# A minibinder for sarcosine oxidase subunit gamma

The target is sarcosine oxidase subunit gamma from Actinomycetes.

Target sequence: MSPLAGFDGVADGRLRVREVPFLRQTNVRADPDRVPSSLGLRLPVEPGTWLRSGEADVLWLGPDEWLVIGDADLPRSEDMAVTDVSAQRTTLLVAGPGARDLLAHGCSLDLHPSVFGPGRCAQTMLARAQVILVAREDDEFRVLVRASFARYLADWIIDAAVDY

Starting binder: SFEERRAERYKRYAERMKKFLKEKGEKVGFTEEELEELKQIADNPDKLEEYFSLPAFQEVLKHILR

In silico complex, binder last:
């Protein structure tokens, strides 16, 4: 089922890496000015941000596009396109005091906490894979990678982590 | 239709983007290469979504999506 079956991850004093399997993921496209009043979900409007809304994290992907991670009640509407994309990306957790340094080896974004702290997300490259990078509390990151690149990226992370 | 309304919205974003770049583009601190790319993007609203992840474009969006 998961492209990362058999991935043991990393766990040491500076770095924790593991798969977060089976996350429900829903793509939402909507005109932010015409979102139905029946929508029980808050949509972040500032570029490169995410927020928690109920049981879901909602990531800004564009001026009219969001990724909802987790369970949410998303009503049918002519003003909103809702698509299950749970199979498109695998999620890796990368956390710990060494997480930013590890990610910086494969990512050109400024990952300093004052620029990329909790509540930020970005579509970027990590090594040779397109990812969505999500900054959470306590130096915890989610890396959402296209399923076809998940094994590649997991292997890259393991190799990079050997030097820490 | 939803798709037609989206196309109209992207045209509005592109028009706001052109105005913003003309009036304030140099003041924001974009490089010459960034300004040239952003102007090309604004001239092609049908493909705007291809650039949502571009940092320079996201900086422009902060100014036009009030």
């Amino acid at each position: 089922m998961s492209p990362l079956a058999g991935f043991d991850g990393v766990a040491d004093g500076r770095l924790r890496v593991r798969e977060v399997p089976f996350l429900r993921q829903t793509n939402v496209r909507a005109d932010p000015d015409r979102v139905p009043s029946s929508l029980g979900l808050r949509l972040p409007v500032e570029p490169g941000t995410w927020l928690r809304s109920g049981e879901a994290d909602v990531l800004w992907l564009g001026p009219d596009e969001w990724l909802v991670i987790g369970d949410a009640d998303l009503p049918r509407s002519e003003d909103m396109a809702v698509t299950d994309v749970s199979a498109q990306r695998t999620t890796l957790l990368v956390a710990g005091p060494g997480a930013r340094d590890l990610l910086a080896h494969g990512c050109s974004l400024d990952l300093h906490p004052s620029v990329f702290g909790p509540g930020r997300c970005a579509q970027t490259m990590l090594a040779r894979a397109q990812v969505i990078l999500v900054a959470r509390e306590d130096d915890e990151f989610r890396v959402l990678v296209r399923a076809s690149f998940a094994r590649y990226l997991a292997d890259w992370i393991i190799d990079a982590a050997v030097d820490y | 239709s939803f798709e037609e309304r989206r196309a109209e919205r992207y045209k509005r974003y592109a028009e706001r983007m052109k105005k913003f770049l003309k009036e304030k583009g140099e003041k924001v601190g974009f490089t010459e290469e960034e300004l040239e790319e952003l102007k090309q993007i604004a001239d092609n609203p049908d493909k705007l979504e291809e650039y949502f992840s571009l940092p320079a474009f996201q900086e422009v969006l902060k100014h036009i999506l009030r």

All structures, and all verdicts on whether a mutation strengthens, weakens or preserves binding, are computed rather than measured.

## The first helix and the binder's loop

The prediction is that Phe2Leu + Phe52Asp greatly weakens binding, so the starting binder stays. In that binder, Phe2 on the first helix lies against the target's Arg29, Ala30 and Asp79 to Ala81, while loop residue Phe52 covers the target's Gly62 and Pro63. The mutant cannot be placed reliably. A carboxylate may be a poor substitute for a ring resting on proline, but the mutations are not separated here.

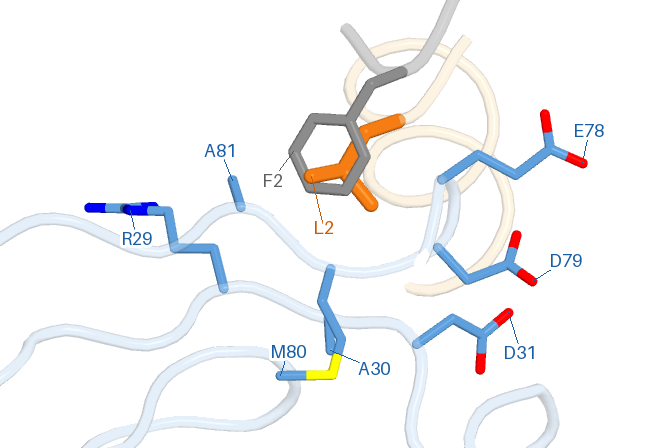
Phe2Leu near the target's Arg29 to Asp31 and Glu78 to Ala81, with the old side chain gray, the new one orange and target residues blue. Dashes in these pictures mark polar contacts in a single prediction; the description keeps to bonds found in a majority of the models.

If edited by Lys27Glu + Phe52Trp, the binder is predicted to bind more strongly, and both mutations are kept. Position 27, in the first helix, has no lasting target contact either way. Trp52 still covers the target's Gly62 and Pro63, and its broader ring is a plausible, though unisolated, source of the gain.

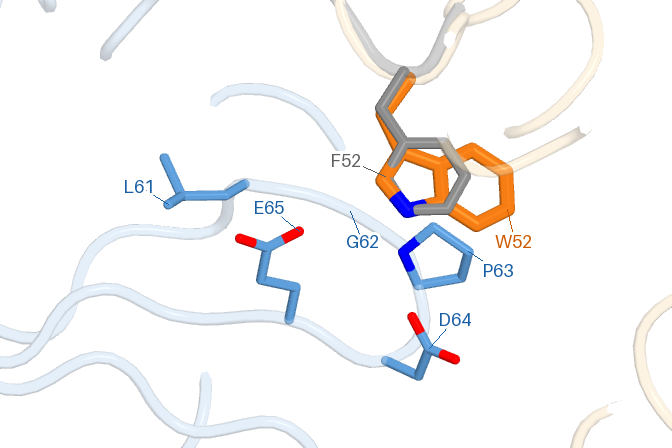
Phe52Trp beside the target's Leu61 to Glu65.

What Phe2Leu does alone is boost predicted binding, and it is carried forward. Leucine keeps only the target's Asp79 from the ring's contacts, while the binder's Arg5 gains a salt bridge to the target's Asp31. The smaller side chain may let the helix settle better. This also points to Asp52 as the likelier cause of the first design's loss.

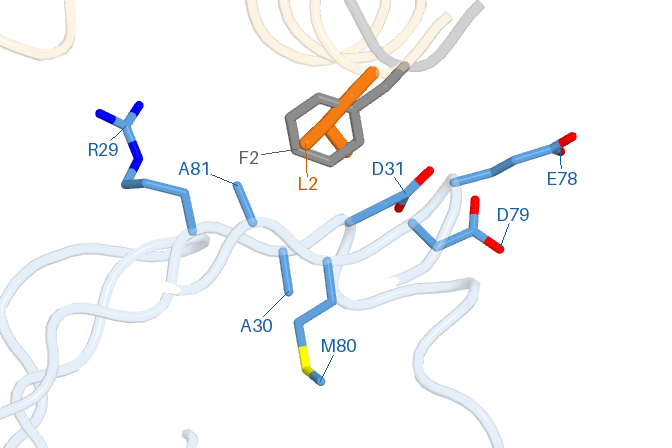
Phe2Leu beside the target's Arg29 to Asp31 and Glu78 to Ala81.

Carrying Lys47Asn, the binder is expected to be weaker than the best design so far, and the mutation is dropped. Neither residue at this loop position holds on to the target, so the effect seems indirect. The binder's Arg5 loses its bridge to the target's Asp31, and its Glu49 approaches the target's like-charged Glu65.

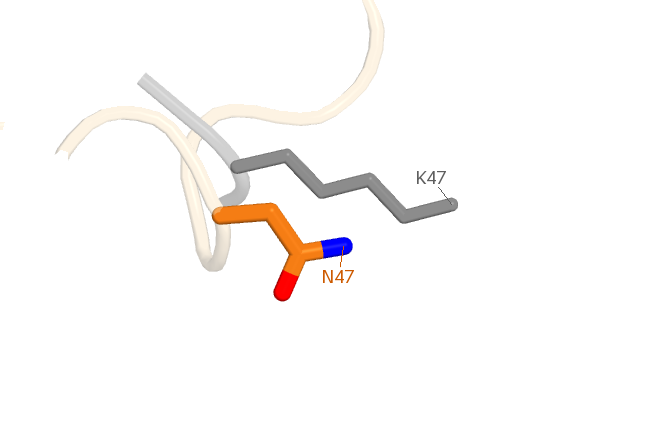
Lys47Asn, with no target residue near enough to draw.

## The charged face of the first helix

The prediction is that Leu2Asp + Arg9His weakens binding sharply, and neither is kept. The binder's Arg9 had bridged the target's Asp31 and Asp64, which a short, mostly neutral histidine could hardly do. Asp2 would also put negative charge by the target's Asp79. Both explanations are inferences, since no dependable bound arrangement emerges.

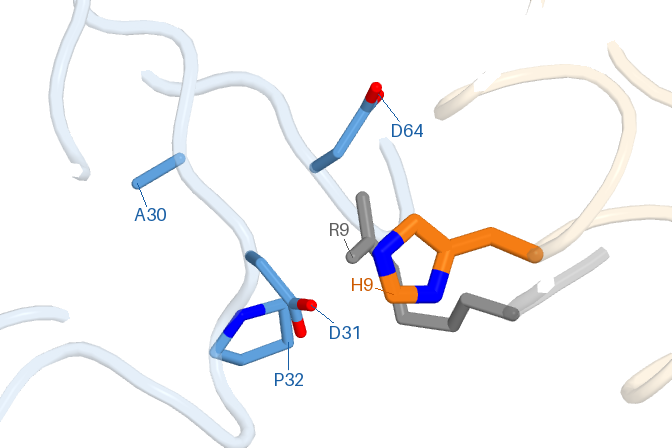
Arg9His near the target's Ala30, Asp31, Pro32 and Asp64.

With Arg5His + Arg6His, the binder is predicted to bind far less strongly, and the pair is discarded. Before the change, the binder's Arg5 pairs with the target's Asp31, and Arg6 sits near the target's like-charged Arg29. The mutant's position is again uncertain. Removing both charges may cost too much attraction to this largely acidic surface.

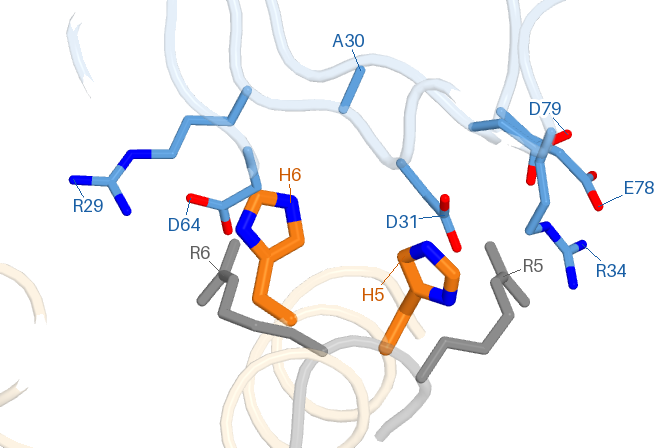
Arg5His and Arg6His near the target's Arg29, Asp31, Arg34, Asp64 and Asp79.

Ala7Lys + Arg12Lys boosts computed binding and becomes the best design so far. Neither lysine steadily touches the target, and Arg12's salt bridge to the target's Asp33 disappears. The binder's Ser53 gains a hydrogen bond to the backbone of the target's Gln123, but the contacts do not clearly explain the improvement.

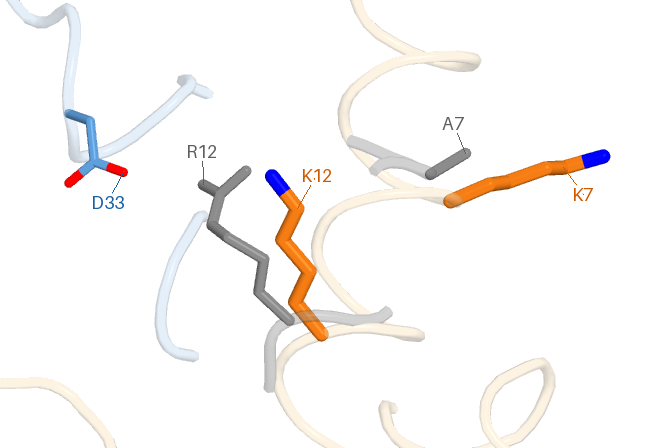
Arg12Lys and Ala7Lys, with the target's Asp33.

## The loop and positions outside the interface

Carrying Glu49Leu + Trp52Phe, the binder is expected to be much weaker, so both are set aside. Phe52 retains tryptophan's contacts with the target's Trp60, Gly62 and Pro63. Leu49, however, only grazes the target and cannot replace glutamate's salt bridge to the target's Arg29. The lost bridge and the smaller ring may both contribute.

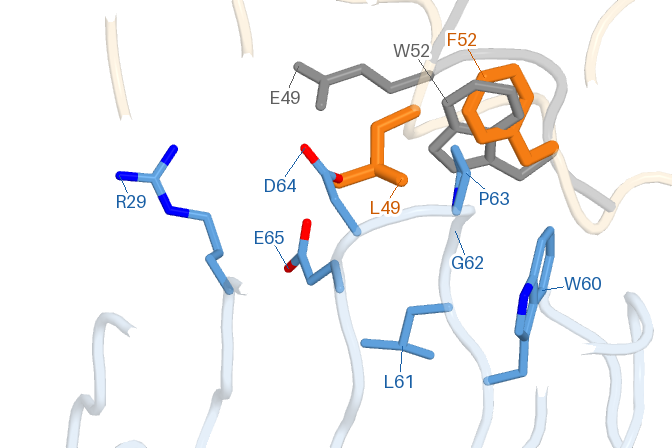
Trp52Phe and Glu49Leu near the target's Arg29 and Trp60 to Glu65.

The prediction is that Arg16Lys + Leu48Met strengthens binding, and both are retained. These conservative replacements, in the first helix and the loop respectively, make no persistent target contact before or after. The interface offers no explanation.

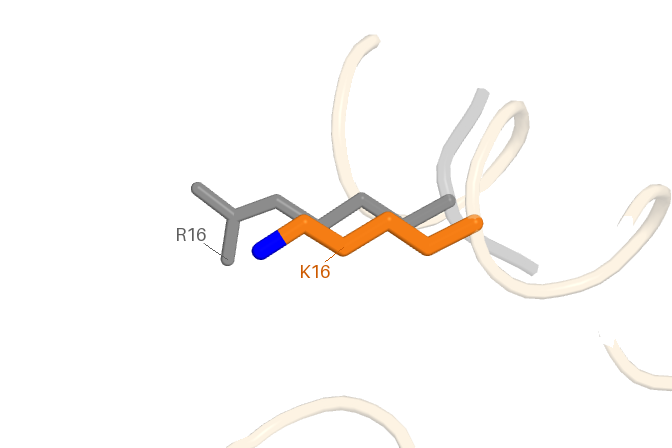
Arg16Lys, with no target residue within drawing range.

If edited by Lys47Asn + Arg66Lys, the binder is predicted to bind less strongly, and neither stays. Both the loop position and the C-terminal residue lack steady target contacts. Elsewhere, the binder's Trp52 shifts from the target's Trp60 toward Asp64 and Glu65. Asn47 was unfavorable alone, so it may account for this loss too.

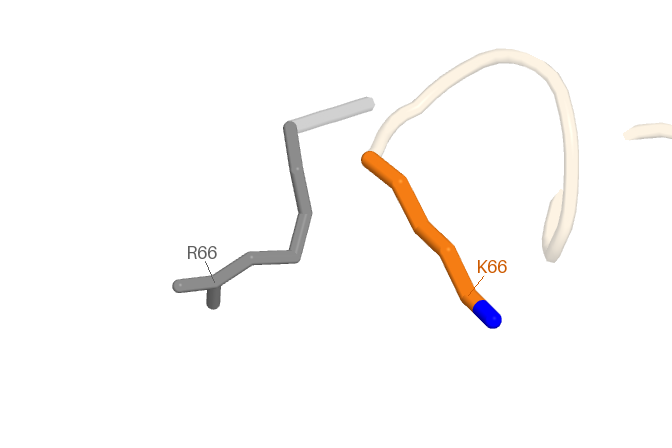
Arg66Lys, with no target residue close enough to show.

## The first helix and the target's aspartates

What Arg5Gln + Tyr13Trp does is leave predicted binding about as it was, and the pair is not adopted. Gln5 gives up the salt bridges to the target's Asp31 and Asp79. Further along the helix, Trp13 extends tyrosine's contact with the target's Pro63 to include Pro32 and Asp64. Added packing may offset lost charge pairing.

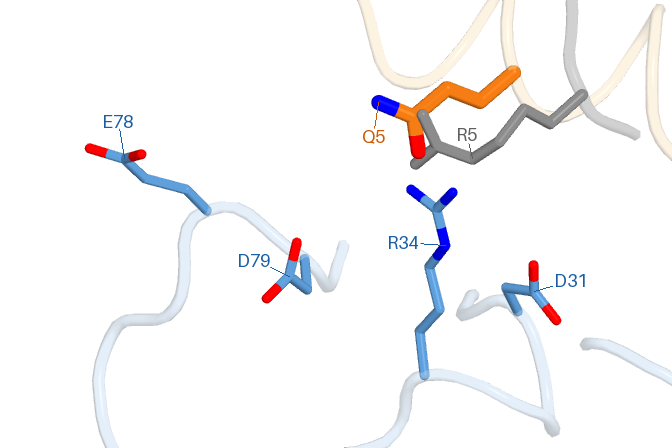
Arg5Gln near the target's Asp31, Arg34, Glu78 and Asp79.

Carrying Leu2Met + Arg9Gln, the binder is expected to be far weaker than the best design so far, which stands. Met2 trades the target's Ala30 and Asp31 for Met80, keeping Asp79. Neutral Gln9 loses the bridges to the target's Asp31 and Asp64. That seems the likelier cause, and a new bridge from the binder's Arg6 to Asp64 does not rescue the design.

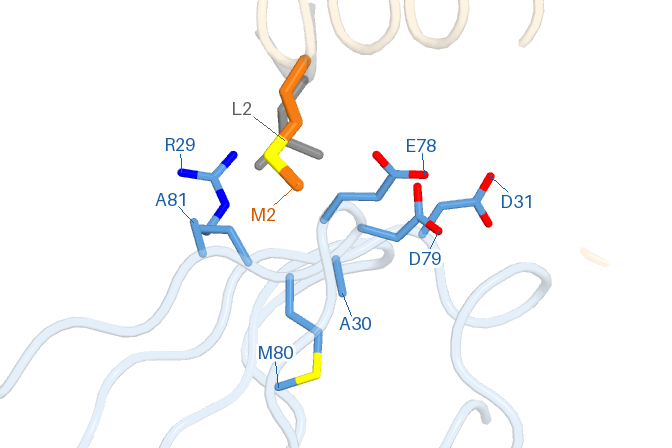
Leu2Met beside the target's Arg29 to Asp31 and Glu78 to Ala81.

The prediction is that Leu2Ser + Leu65Phe greatly weakens binding, and both are dropped. Small, polar Ser2 loses leucine's hold on the target's Ala30, Asp31 and Asp79, and the binder's Arg5 no longer bridges to Asp31. In the third helix, Phe65 meets the target's Pro63 as leucine did, so suspicion falls mainly on serine.

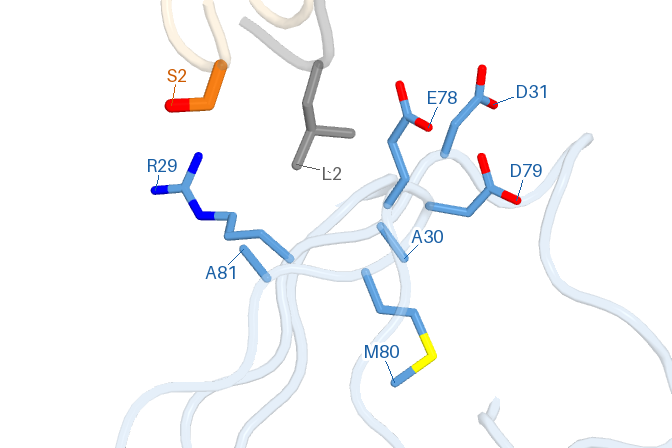
Leu2Ser near the target's Arg29 to Asp31 and Glu78 to Ala81.

## The third helix and its partners across the interface

With Leu2Lys + Gln58Leu, the binder is predicted to bind much less strongly, and neither is kept. Lys2 leaves leucine's site for the target's Glu78 and the backbone of Met80. In the third helix, Leu58 rests on the target's Trp60 but loses glutamine's contact with Pro47 and hydrogen bond to Arg120. Either change could be costly.

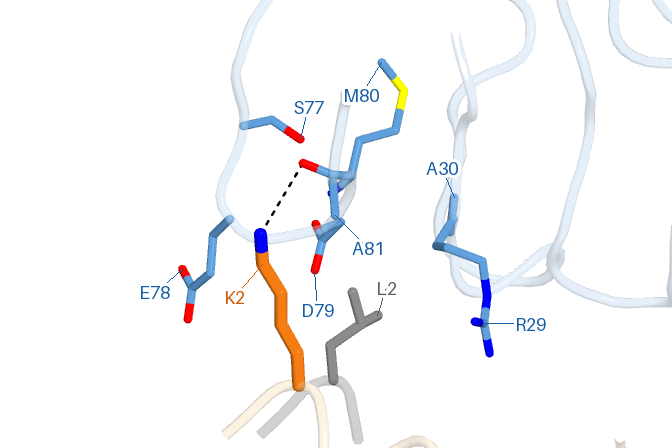
Leu2Lys near the target's Arg29, Ala30 and Ser77 to Ala81.

Glu49Gln + Leu61Phe reduces computed binding substantially and is discarded. Gln49 still hydrogen-bonds to the target's Arg29, but without charge pairing. The binder's bulkier Phe61 contacts the target's Pro63 instead of Trp60. Both replacements of Glu49 accompany large losses, suggesting that its charge matters, although neither occurs alone.

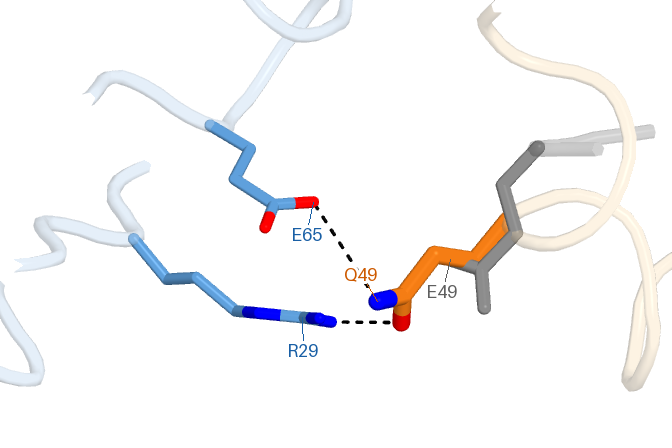
Glu49Gln beside the target's Arg29 and Glu65.

Carrying Arg6Ala + Phe57Leu, the binder is expected to be stronger and becomes the best design so far. Ala6 only brushes the target's Asp64 but removes a positive charge beside the target's Arg29, against which the binder's Leu2 now rests. Position 57, in the third helix, has no regular target contact. Relieved repulsion is plausible, and would make His5 the likelier problem in the earlier histidine pair.

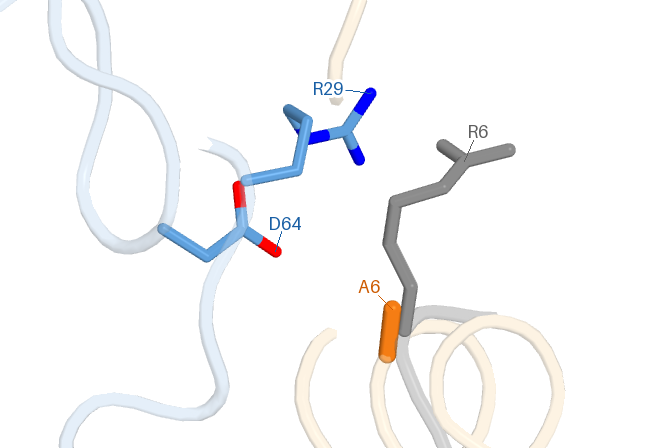
Arg6Ala near the target's Arg29 and Asp64.

The prediction is that Arg5His + Leu61Ile weakens binding sharply, so neither is adopted. His5 loses the salt bridge to the target's Asp31. The binder's Ile61, branched closer to the backbone than leucine, leaves the target's Trp60 and scarcely reaches Pro47. Both losses may count.

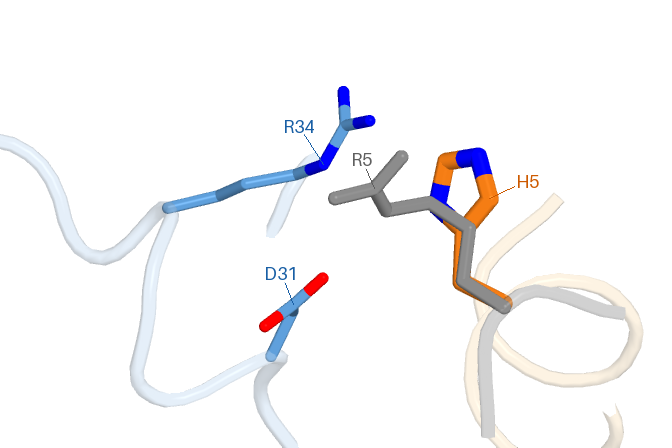
Arg5His near the target's Asp31 and Arg34.

## What the target wants

The best design overall is the one completed by Arg6Ala + Phe57Leu. It is predicted to bind far more strongly than the starting binder, with a confidently modelled interface.

Final binder: SLEERAKERYKKYAEKMKKFLKEKGEEVGFTEEELEELKQIADNPDKMEEYWSLPALQEVLKHILR

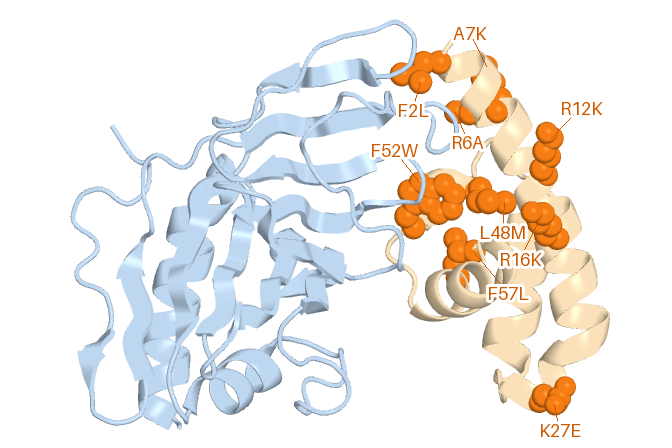
The final complex, with the target pale blue, the binder pale orange and side chains that differ from the start as orange spheres.

On the binder's first helix, the predictions favor leucine at position 2, against the target's Arg29 to Asp31 and Asp79 to Ala81. They favor Arg9 bridging the target's Asp31 and Asp64, and a small, neutral residue at 6. Arg5 also pairs with Asp31, though glutamine is tolerated alongside Trp13. Tyr10, never varied, hydrogen-bonds to the target's Arg29 and Asp64.

In the loop, they favor Glu49 opposite the target's Arg29, a large aromatic at 52 over the target's Gly62 and Pro63, and lysine over asparagine at 47. In the third helix, they favor Gln58 and Leu61 against the target's Trp60.

The changes to avoid are polar or charged residues at 2, histidine at 5, loss of charge at 9 or 49, aspartate at 52, and isoleucine or phenylalanine at 61. Most of this advice rests on paired mutations, and only the preferences for leucine over phenylalanine at 2 and lysine over asparagine at 47 come from single changes.